Scientist: The target is a DUF1330 domain-containing protein from an unclassified Sphingobium, possibly just one domain of it: MTIYIVSAMDKHDERLYAEYEADAHATFAGHDDIEILAISDHVRAIEGEPPGQRMVLIRAADEAAFDRWYHSPAYQAAKAKRLAASHARFTVMLD

The starting nanobody, numbered sequentially along its chain, is: EVQLVESGGGVVQPGGSLRLSCVASRIIVSERIMAWYRQTPGNQRDWLATIERDGTLLYADSVKGRFTVSRDNAKNTVYLQMNSLRPEDTALYYCRDFMSSYWGQGTLVTVSS

In silico complex, binder last:
């Protein structure tokens, strides 16, 4: 059923990361079953240590919806920019 | 639950300008990721611009330099300033709260001589 995706990362190329963001936002037009619930560059730990400089929280209708978007050619092209522009700490699914 | 009302569309000549408004209720626009899209008949909605909670602005290449997204938190309103309009900008324009699946009726922009 509904799932959540949490990503944590450290950006090291702000300009290239911004290009990724524009590309990624364009991909959501064809995927109404994917929602961005939160984005922050100012992650504050309440307990423990912050897992990264930037975090993103996404909700998908189900795992198939996430897979269709994540593995779409458009998102995969955008992802290459993200991986070149940042150090990924994790991307995990909460189901 | 969220309600978004787009307005400000109309008929303009090529090279003209319009400012679209998106008045929100049941949410606070400064606490959301807000975006503008447009749609022509028979096509998917195209993303145009996003304003993030921290004020970061993102634009599609097709509108960069011509369109500006902004917000007025006192009026709980998001704007799209459209300059140097072209016939291909003719479309139904929508705003979106990324934490919602809501789509309003949109506001029609027609660019024709």
């Amino acid at each position: 059923m509904t799932i959540y995706i949490v990503s944590a990362m450290d950006k090291h190329d702000e300009r290239l990361y911004a290009e990724y963001e524009a590309d990624a936002h364009a991909t959501f037009a064809g995927h109404d079953d994917i929602e961005i619930l939160a984005i922050s560059d100012h992650v504050r730990a309440i307990e423990g240590e912050p897992p990264g400089q930037r975090m993103v929280l996404i909700r998908a209708a189900d795992e198939a919806a996430f897979d269709r978007w994540y593995h779409s050619p458009a998102y995969q092209a955008a992802k290459a920019k993200r991986l070149a522009a940042s150090h990924a700490r994790f991307t995990v699914m909460l189901d | 639950e969220v309600q978004l009302v787009e307005s400000g569309g109309g008929v303009v000549q090529p090279g003209g300008s319009l400012r679209l408004s998106c008045v929100a209720s049941r949410i606070i626009v400064s606490e959301r990721i807000m975006a503008w899209y447009r749609q022509t008949p028979g096509n998917q909605r195209d993303w145009l611009a996003t304003i993030e909670r921290d004020g970061t602005l993102l634009y599609a290449d097709s509108v960069k330099g011509r369109f500006t997204v902004s917000r007025d938190n006192a009026k709980n309103t998001v704007y799209l300033q459209m300059n140097s309009l072209r016939p291909e900008d003719t479309a139904l324009y929508y705003c979106r709260d990324f934490m919602s699946s809501y789509w309003g009726q949109g506001t029609l922009v027609t660019v024709s001589s």

Colleague: Every structure and outcome here is a computer prediction, and none is a laboratory measurement.

Scientist: What does E52Y/T56K do in the binder's CDR2?

Colleague: Predicted affinity increases, and this becomes the template. Binder E52 sits near the like-charged target E21, whereas tyrosine hydrogen-bonds to target E21 and H25 and packs against H25 and I39. T56 has no steady contact, but lysine forms a salt bridge with E21, despite lying near target R54. Binder R96 also gains a hydrogen bond to the target's F28 backbone. Trading repulsion for attraction probably helps, though the edits share the credit.

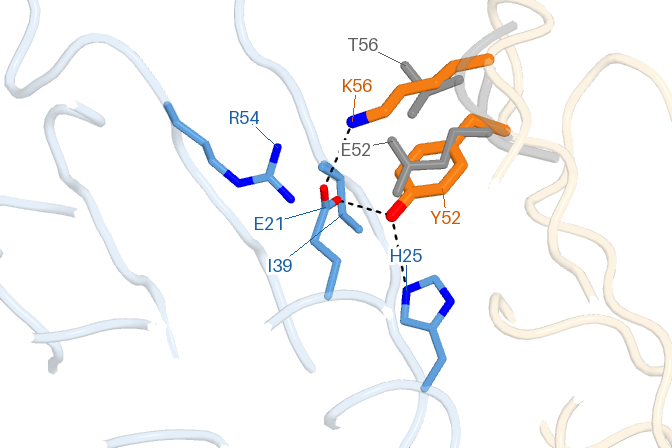
E52Y/T56K beside target E21, H25, I39 and R54, with old side chains gray, new ones orange and target residues blue. These views use one predicted model apiece and draw its polar contacts as dashes; the text goes by what most predictions agree on, which may be fewer bonds.

Scientist: And F98M, in CDR3?

Colleague: Computed binding goes up, so the template takes this edit too. Phenylalanine packs against target H25, F28 and I36. Methionine retains the F28 packing and the main-chain hydrogen bond with I36. Lost contacts don't explain a gain, but a flexible side chain may fit more easily between the target's helix and strand.

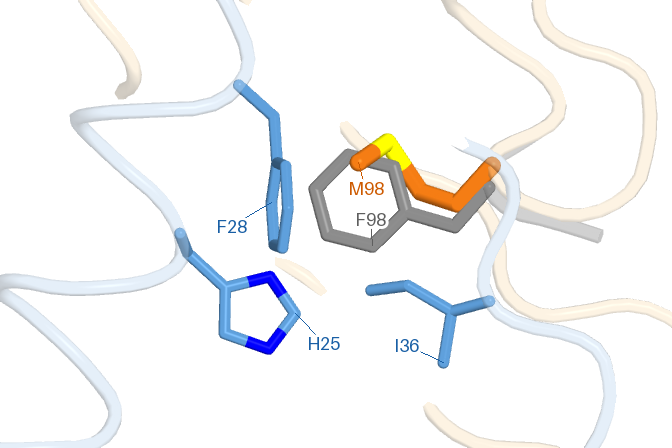
F98M with target H25, F28 and I36.

Scientist: What about M98N/S100N?

Colleague: Predicted affinity falls sharply, with no reliable binding mode. Binder M98 lies against target F28, while S100 only grazes target E35. Polar asparagine may suit that aromatic neighbor poorly, though either edit could be responsible.

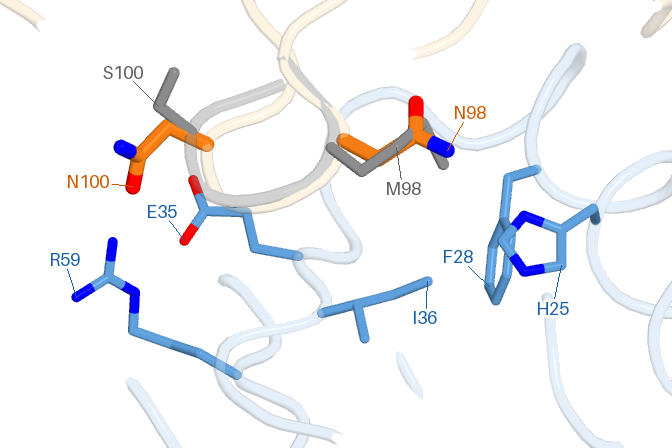
M98N/S100N laid onto the earlier pose, with target H25, F28, E35, I36 and R59.

Scientist: Next door, what does M99F do?

Colleague: It is predicted to impair binding, so methionine stays. Both side chains pack against L37 on the target's strand, but binder I33, in CDR1, shifts from target I36 to I39. The rigid ring may nudge the binder out of its preferred seating.

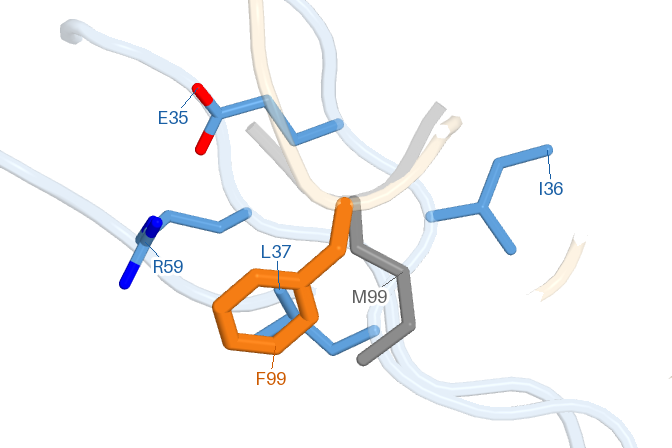
M99F with target E35, I36, L37 and R59.

Scientist: Back in CDR2, how does T50D/Y52F fare?

Colleague: Computed binding drops steeply, and the complex becomes uncertain. In the template, binder T50 packs against and hydrogen-bonds to target H25. Aspartate brings negative charge toward a helix already carrying E21, while phenylalanine lacks the hydroxyl that Y52 offers target E21 and H25. Both could hurt.

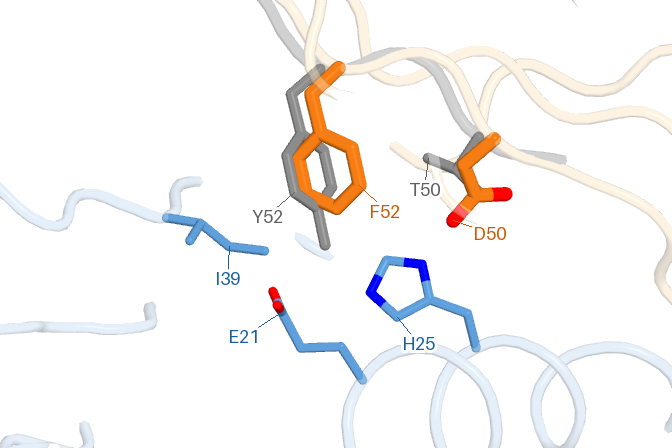
T50D/Y52F with target E21, H25 and I39.

Scientist: And T50L/R96V?

Colleague: The pair is predicted to be very damaging, leaving no trustworthy placement. Binder R96, in CDR3, hydrogen-bonds to the backbone of target F28 and H31, where the helix gives way to a loop. Valine's side chain cannot do that, and leucine at 50 may crowd target H25.

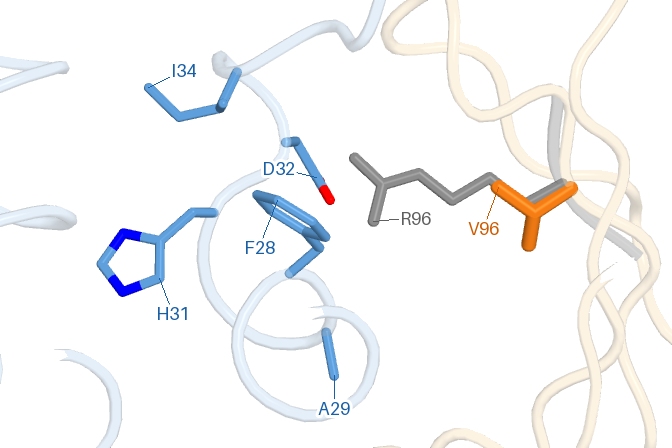
R96V laid onto the earlier pose, with target F28, A29, H31, D32 and I34.

Scientist: What happens with L58I/M99F?

Colleague: Predicted affinity is about unchanged, and the template stands. In CDR2, L58 packs against target E21, and isoleucine also reaches A22. Binder F99 keeps target L37 and gains a backbone hydrogen bond to target R59. Binder R96 trades the target's F28 backbone for that of I34, and binder I33 picks up target I39. Since M99F alone is unfavorable, L58I seems to compensate.

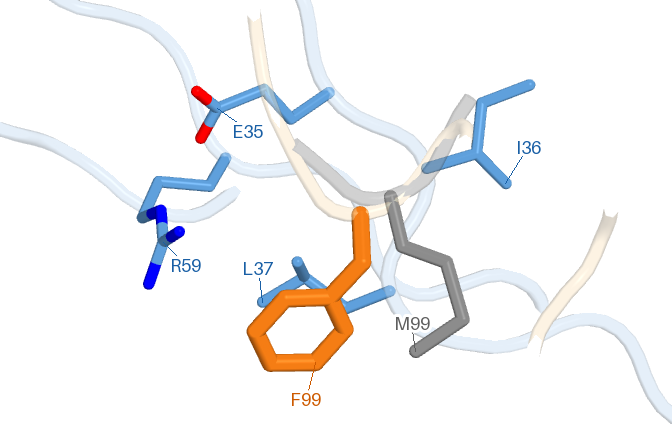
M99F with target E35, I36, L37 and R59.

Scientist: Suppose M99F comes with Y52F, as Y52F/M99F?

Colleague: Predicted affinity decreases greatly, and no convincing complex emerges. M99F alone costs less and keeps its contact with target L37. That points to the missing tyrosine hydroxyl, and its hydrogen bonds to target E21 and H25, as the added cost.

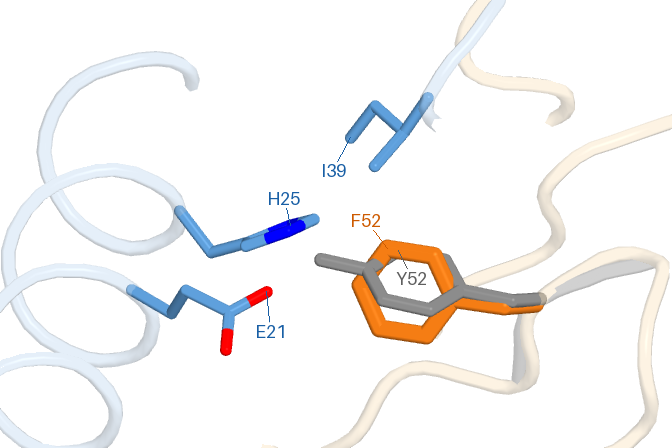
Y52F laid onto the earlier pose, with target E21, H25 and I39.

Scientist: How about L58G/S100E?

Colleague: Computed binding goes far down, without a dependable pose. Glycine removes the side chain resting on target E21, and glutamate at binder position 100 puts an acid near target E35. Lost packing and repulsion are both plausible causes.

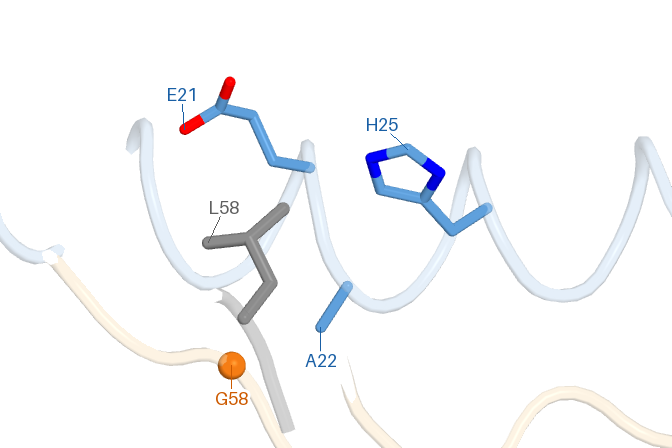
L58G with target E21, A22 and H25.

Scientist: What does Y52W do by itself?

Colleague: It is predicted to impair binding severely, leaving the binder's placement unresolved. Tyrosine sits among target E21, H25 and I39. Tryptophan is larger and holds its hydrogen-bond donor elsewhere, so it probably cannot reproduce that fit.

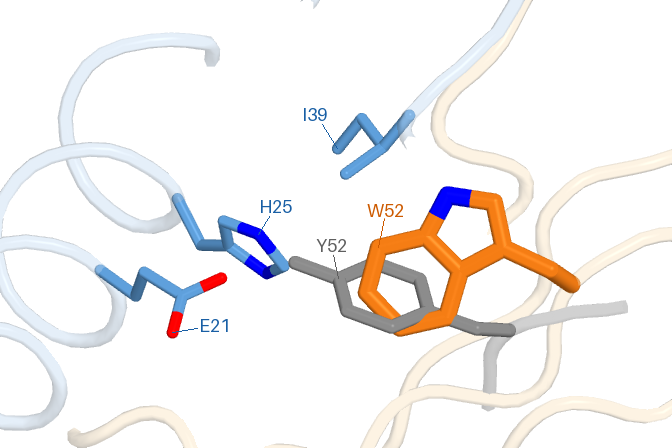
Y52W with target E21, H25 and I39.

Scientist: And the aromatic pair T50Y/R96F?

Colleague: Predicted affinity falls a long way, and no pose is credible. Tyrosine may be too big for threonine's spot against target H25, while phenylalanine cannot supply arginine's hydrogen bonds to the target backbone. This step doesn't separate those effects.

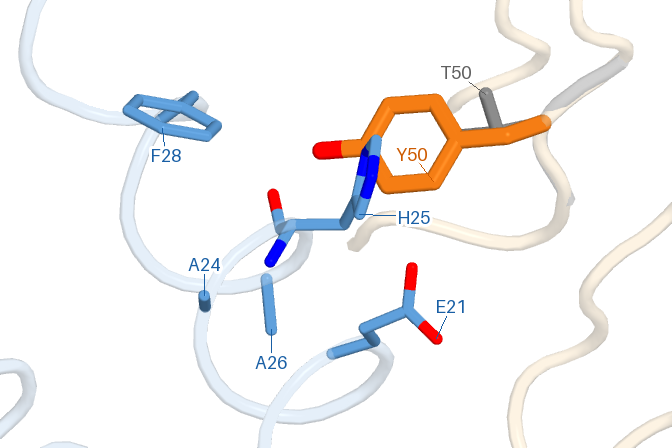
T50Y laid onto the earlier pose, with target E21, A24, H25, A26 and F28.

Scientist: What about K56R/M99L?

Colleague: These are predicted to be highly damaging, with the binding mode in doubt. The template's K56 pairs with target E21 near R54, and its M99 rests on target L37. The edits preserve charge and hydrophobicity, so those contacts offer no clear explanation, though shape may matter.

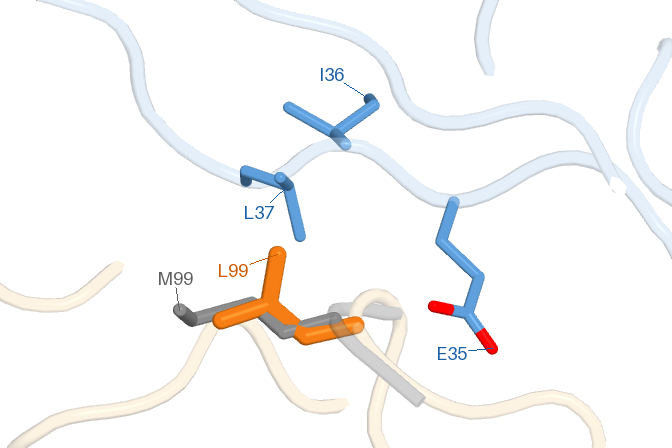
M99L with target E35, I36 and L37.

Scientist: And R96W/S100T?

Colleague: Computed binding declines heavily, with no settled pose. Binder S100 hardly meets target E35, so I suspect the loss of arginine's reach to the target's F28 and H31 backbone, although threonine isn't cleared.

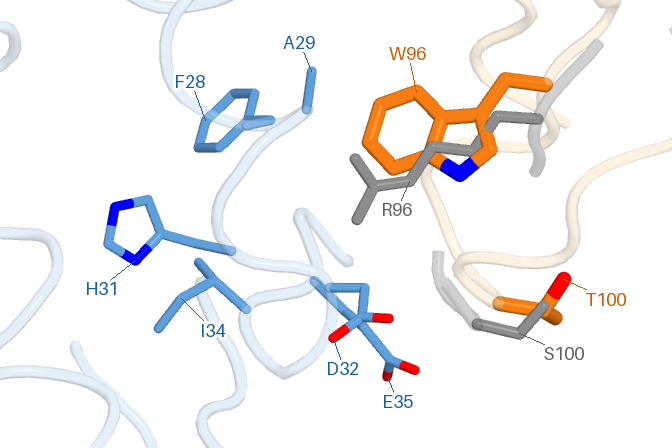
R96W/S100T with target F28, A29, H31, D32, I34 and E35.

Scientist: What comes of K56H/S101Y?

Colleague: Predicted affinity decreases, so neither edit is kept. Histidine only brushes target E21, losing lysine's salt bridge. In CDR3, S101 hydrogen-bonds to the backbone of target D32 and I34, whereas tyrosine just packs along D32, D33 and E35. Binder I33 gains target I39, but that apparently doesn't offset the lost polar contacts.

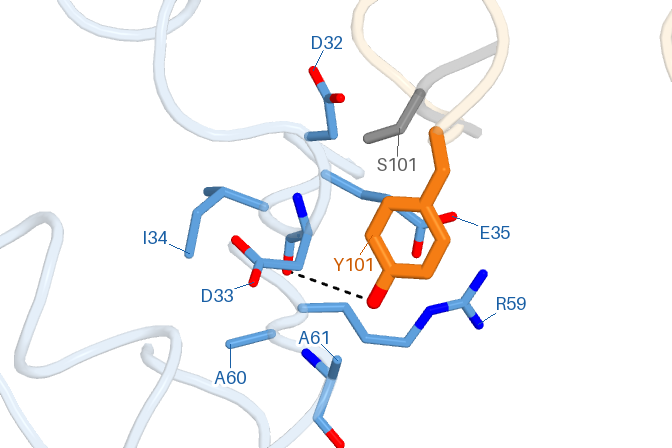
S101Y with target D32, D33, I34, E35, R59, A60 and A61.

Scientist: How does L58W/S101H do?

Colleague: It is predicted to impair binding badly, and the binder cannot be placed with confidence. Tryptophan may overfill leucine's space beside target E21, and histidine may not fit where serine meets the target backbone.

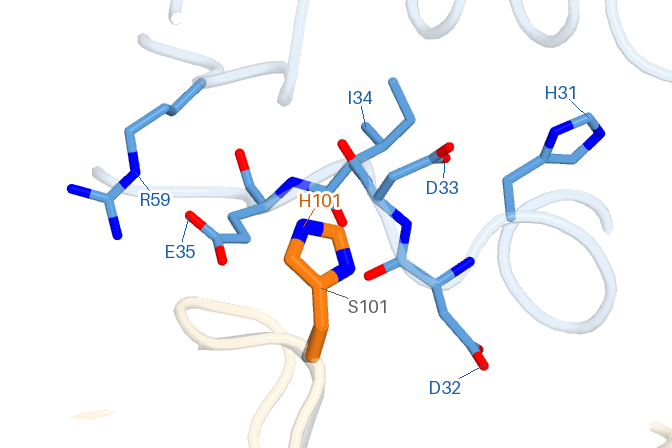
S101H laid onto the earlier pose, with target H31, D32, D33, I34, E35 and R59.

Scientist: And S101F alone?

Colleague: Computed binding goes down, and serine stays. The ring spreads over target D32, D33, I34 and E35, but serine's hydrogen bonds are gone. This largely acidic stretch seems to prefer a small hydroxyl to a broad hydrophobic surface.

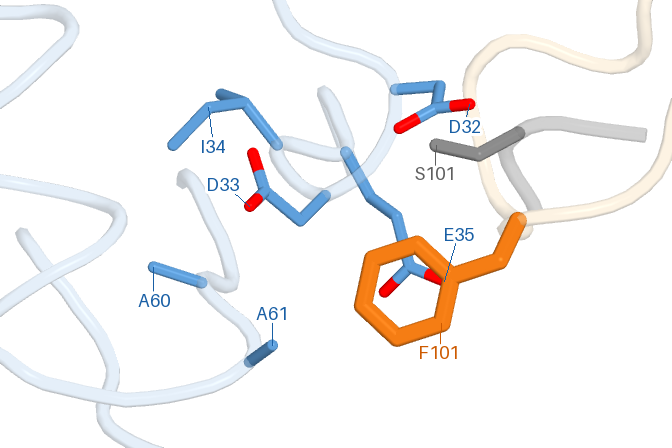
S101F with target D32, D33, I34, E35, A60 and A61.

Scientist: What does T50V/L58I do?

Colleague: Predicted affinity rises markedly, making this the new template. Valine, shaped much like threonine, keeps the packing on target H25 without the hydrogen bond. Isoleucine covers target A22 as well as E21. Binder Y52 now also packs on target E21, and binder I33 on target I39. A snugger hydrophobic fit along the helix is a likely reason, though neither edit appears alone.

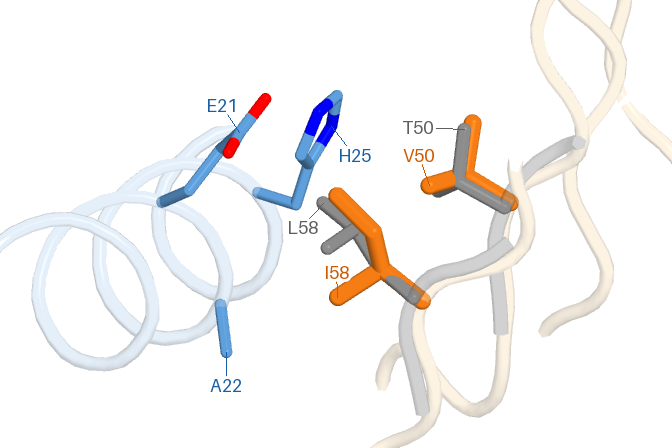
T50V/L58I with target E21, A22 and H25.

Scientist: From there, what about R96H?

Colleague: Predicted affinity decreases sharply, and the binder adopts a different pose. Arginine reaches the backbone of target F28 and H31, but the shorter histidine makes no lasting target contact. This single edit suggests that R96 anchors the binder's orientation.

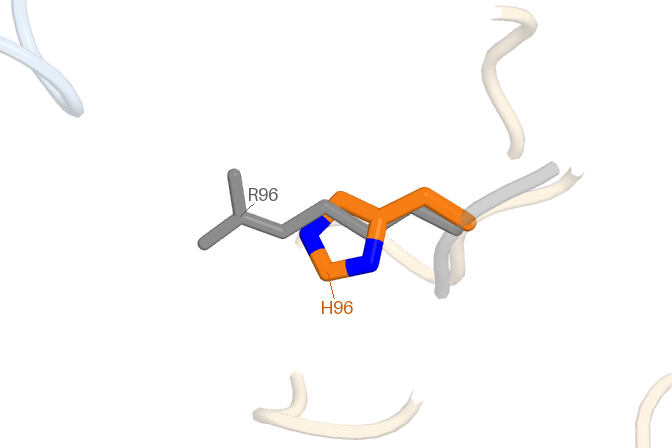
R96H with the old binder laid onto the new pose, where no target residue is close enough to draw.

Scientist: And M99N/S101H?

Colleague: The pair is predicted to be damaging, so the template is unchanged. Asparagine swaps packing on target L37 for hydrogen bonds to the I36 and L37 backbone. Histidine bonds to target E35 in place of the D32 and I34 backbone. Binder R96 gains a salt bridge with target D32 but releases the F28 and H31 backbone. The new polar contacts seem worth less than those they displace.

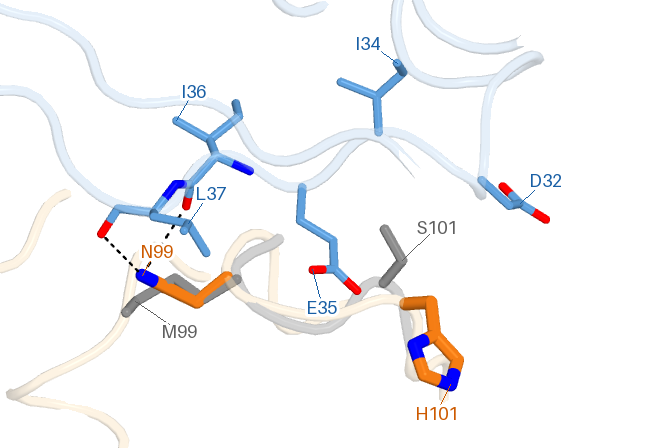
M99N/S101H with target D32, I34, E35, I36 and L37.

Scientist: Which design comes out best overall?

Colleague: The one carrying T50V/E52Y/T56K/L58I/F98M, with a confidently modelled interface and far better predicted binding than the start. Its sequence is: EVQLVESGGGVVQPGGSLRLSCVASRIIVSERIMAWYRQTPGNQRDWLAVIYRDGKLIYADSVKGRFTVSRDNAKNTVYLQMNSLRPEDTALYYCRDMMSSYWGQGTLVTVSS

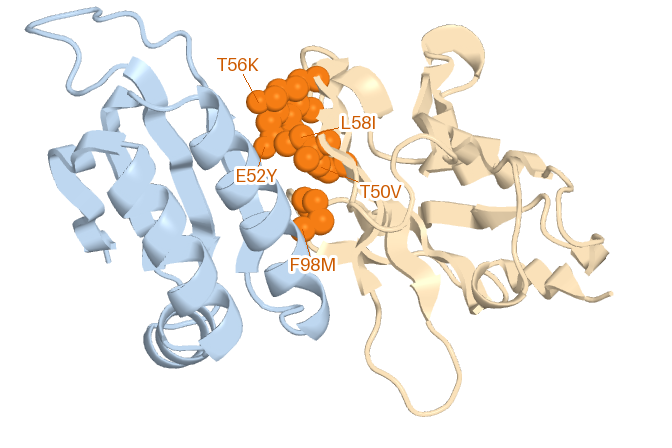
The whole final complex, with the target pale blue, the binder pale orange and side chains that differ from the start as orange spheres.

Scientist: So what does this target want from a binder?

Colleague: Along the target's helix, the predictions favor tyrosine at binder position 52 to hydrogen-bond with E21 and H25, lysine at 56 to pair with E21, and compact, branched hydrophobic residues at 50 and 58. Framework Y37 and W47 cover more of that helix, and binder I33 rests on the target's strand.

In CDR3, they favor arginine at 96 and serine at 101 for hydrogen bonds to the target backbone, with flexible methionines at 98 and 99 against target F28, I36 and L37. They argue against replacing R96 or Y52, putting rings at 101, and probably against bulk at 50 or 58 and acids near target E21 or E35. Extra contacts are not expected to help when they displace those anchoring hydrogen bonds.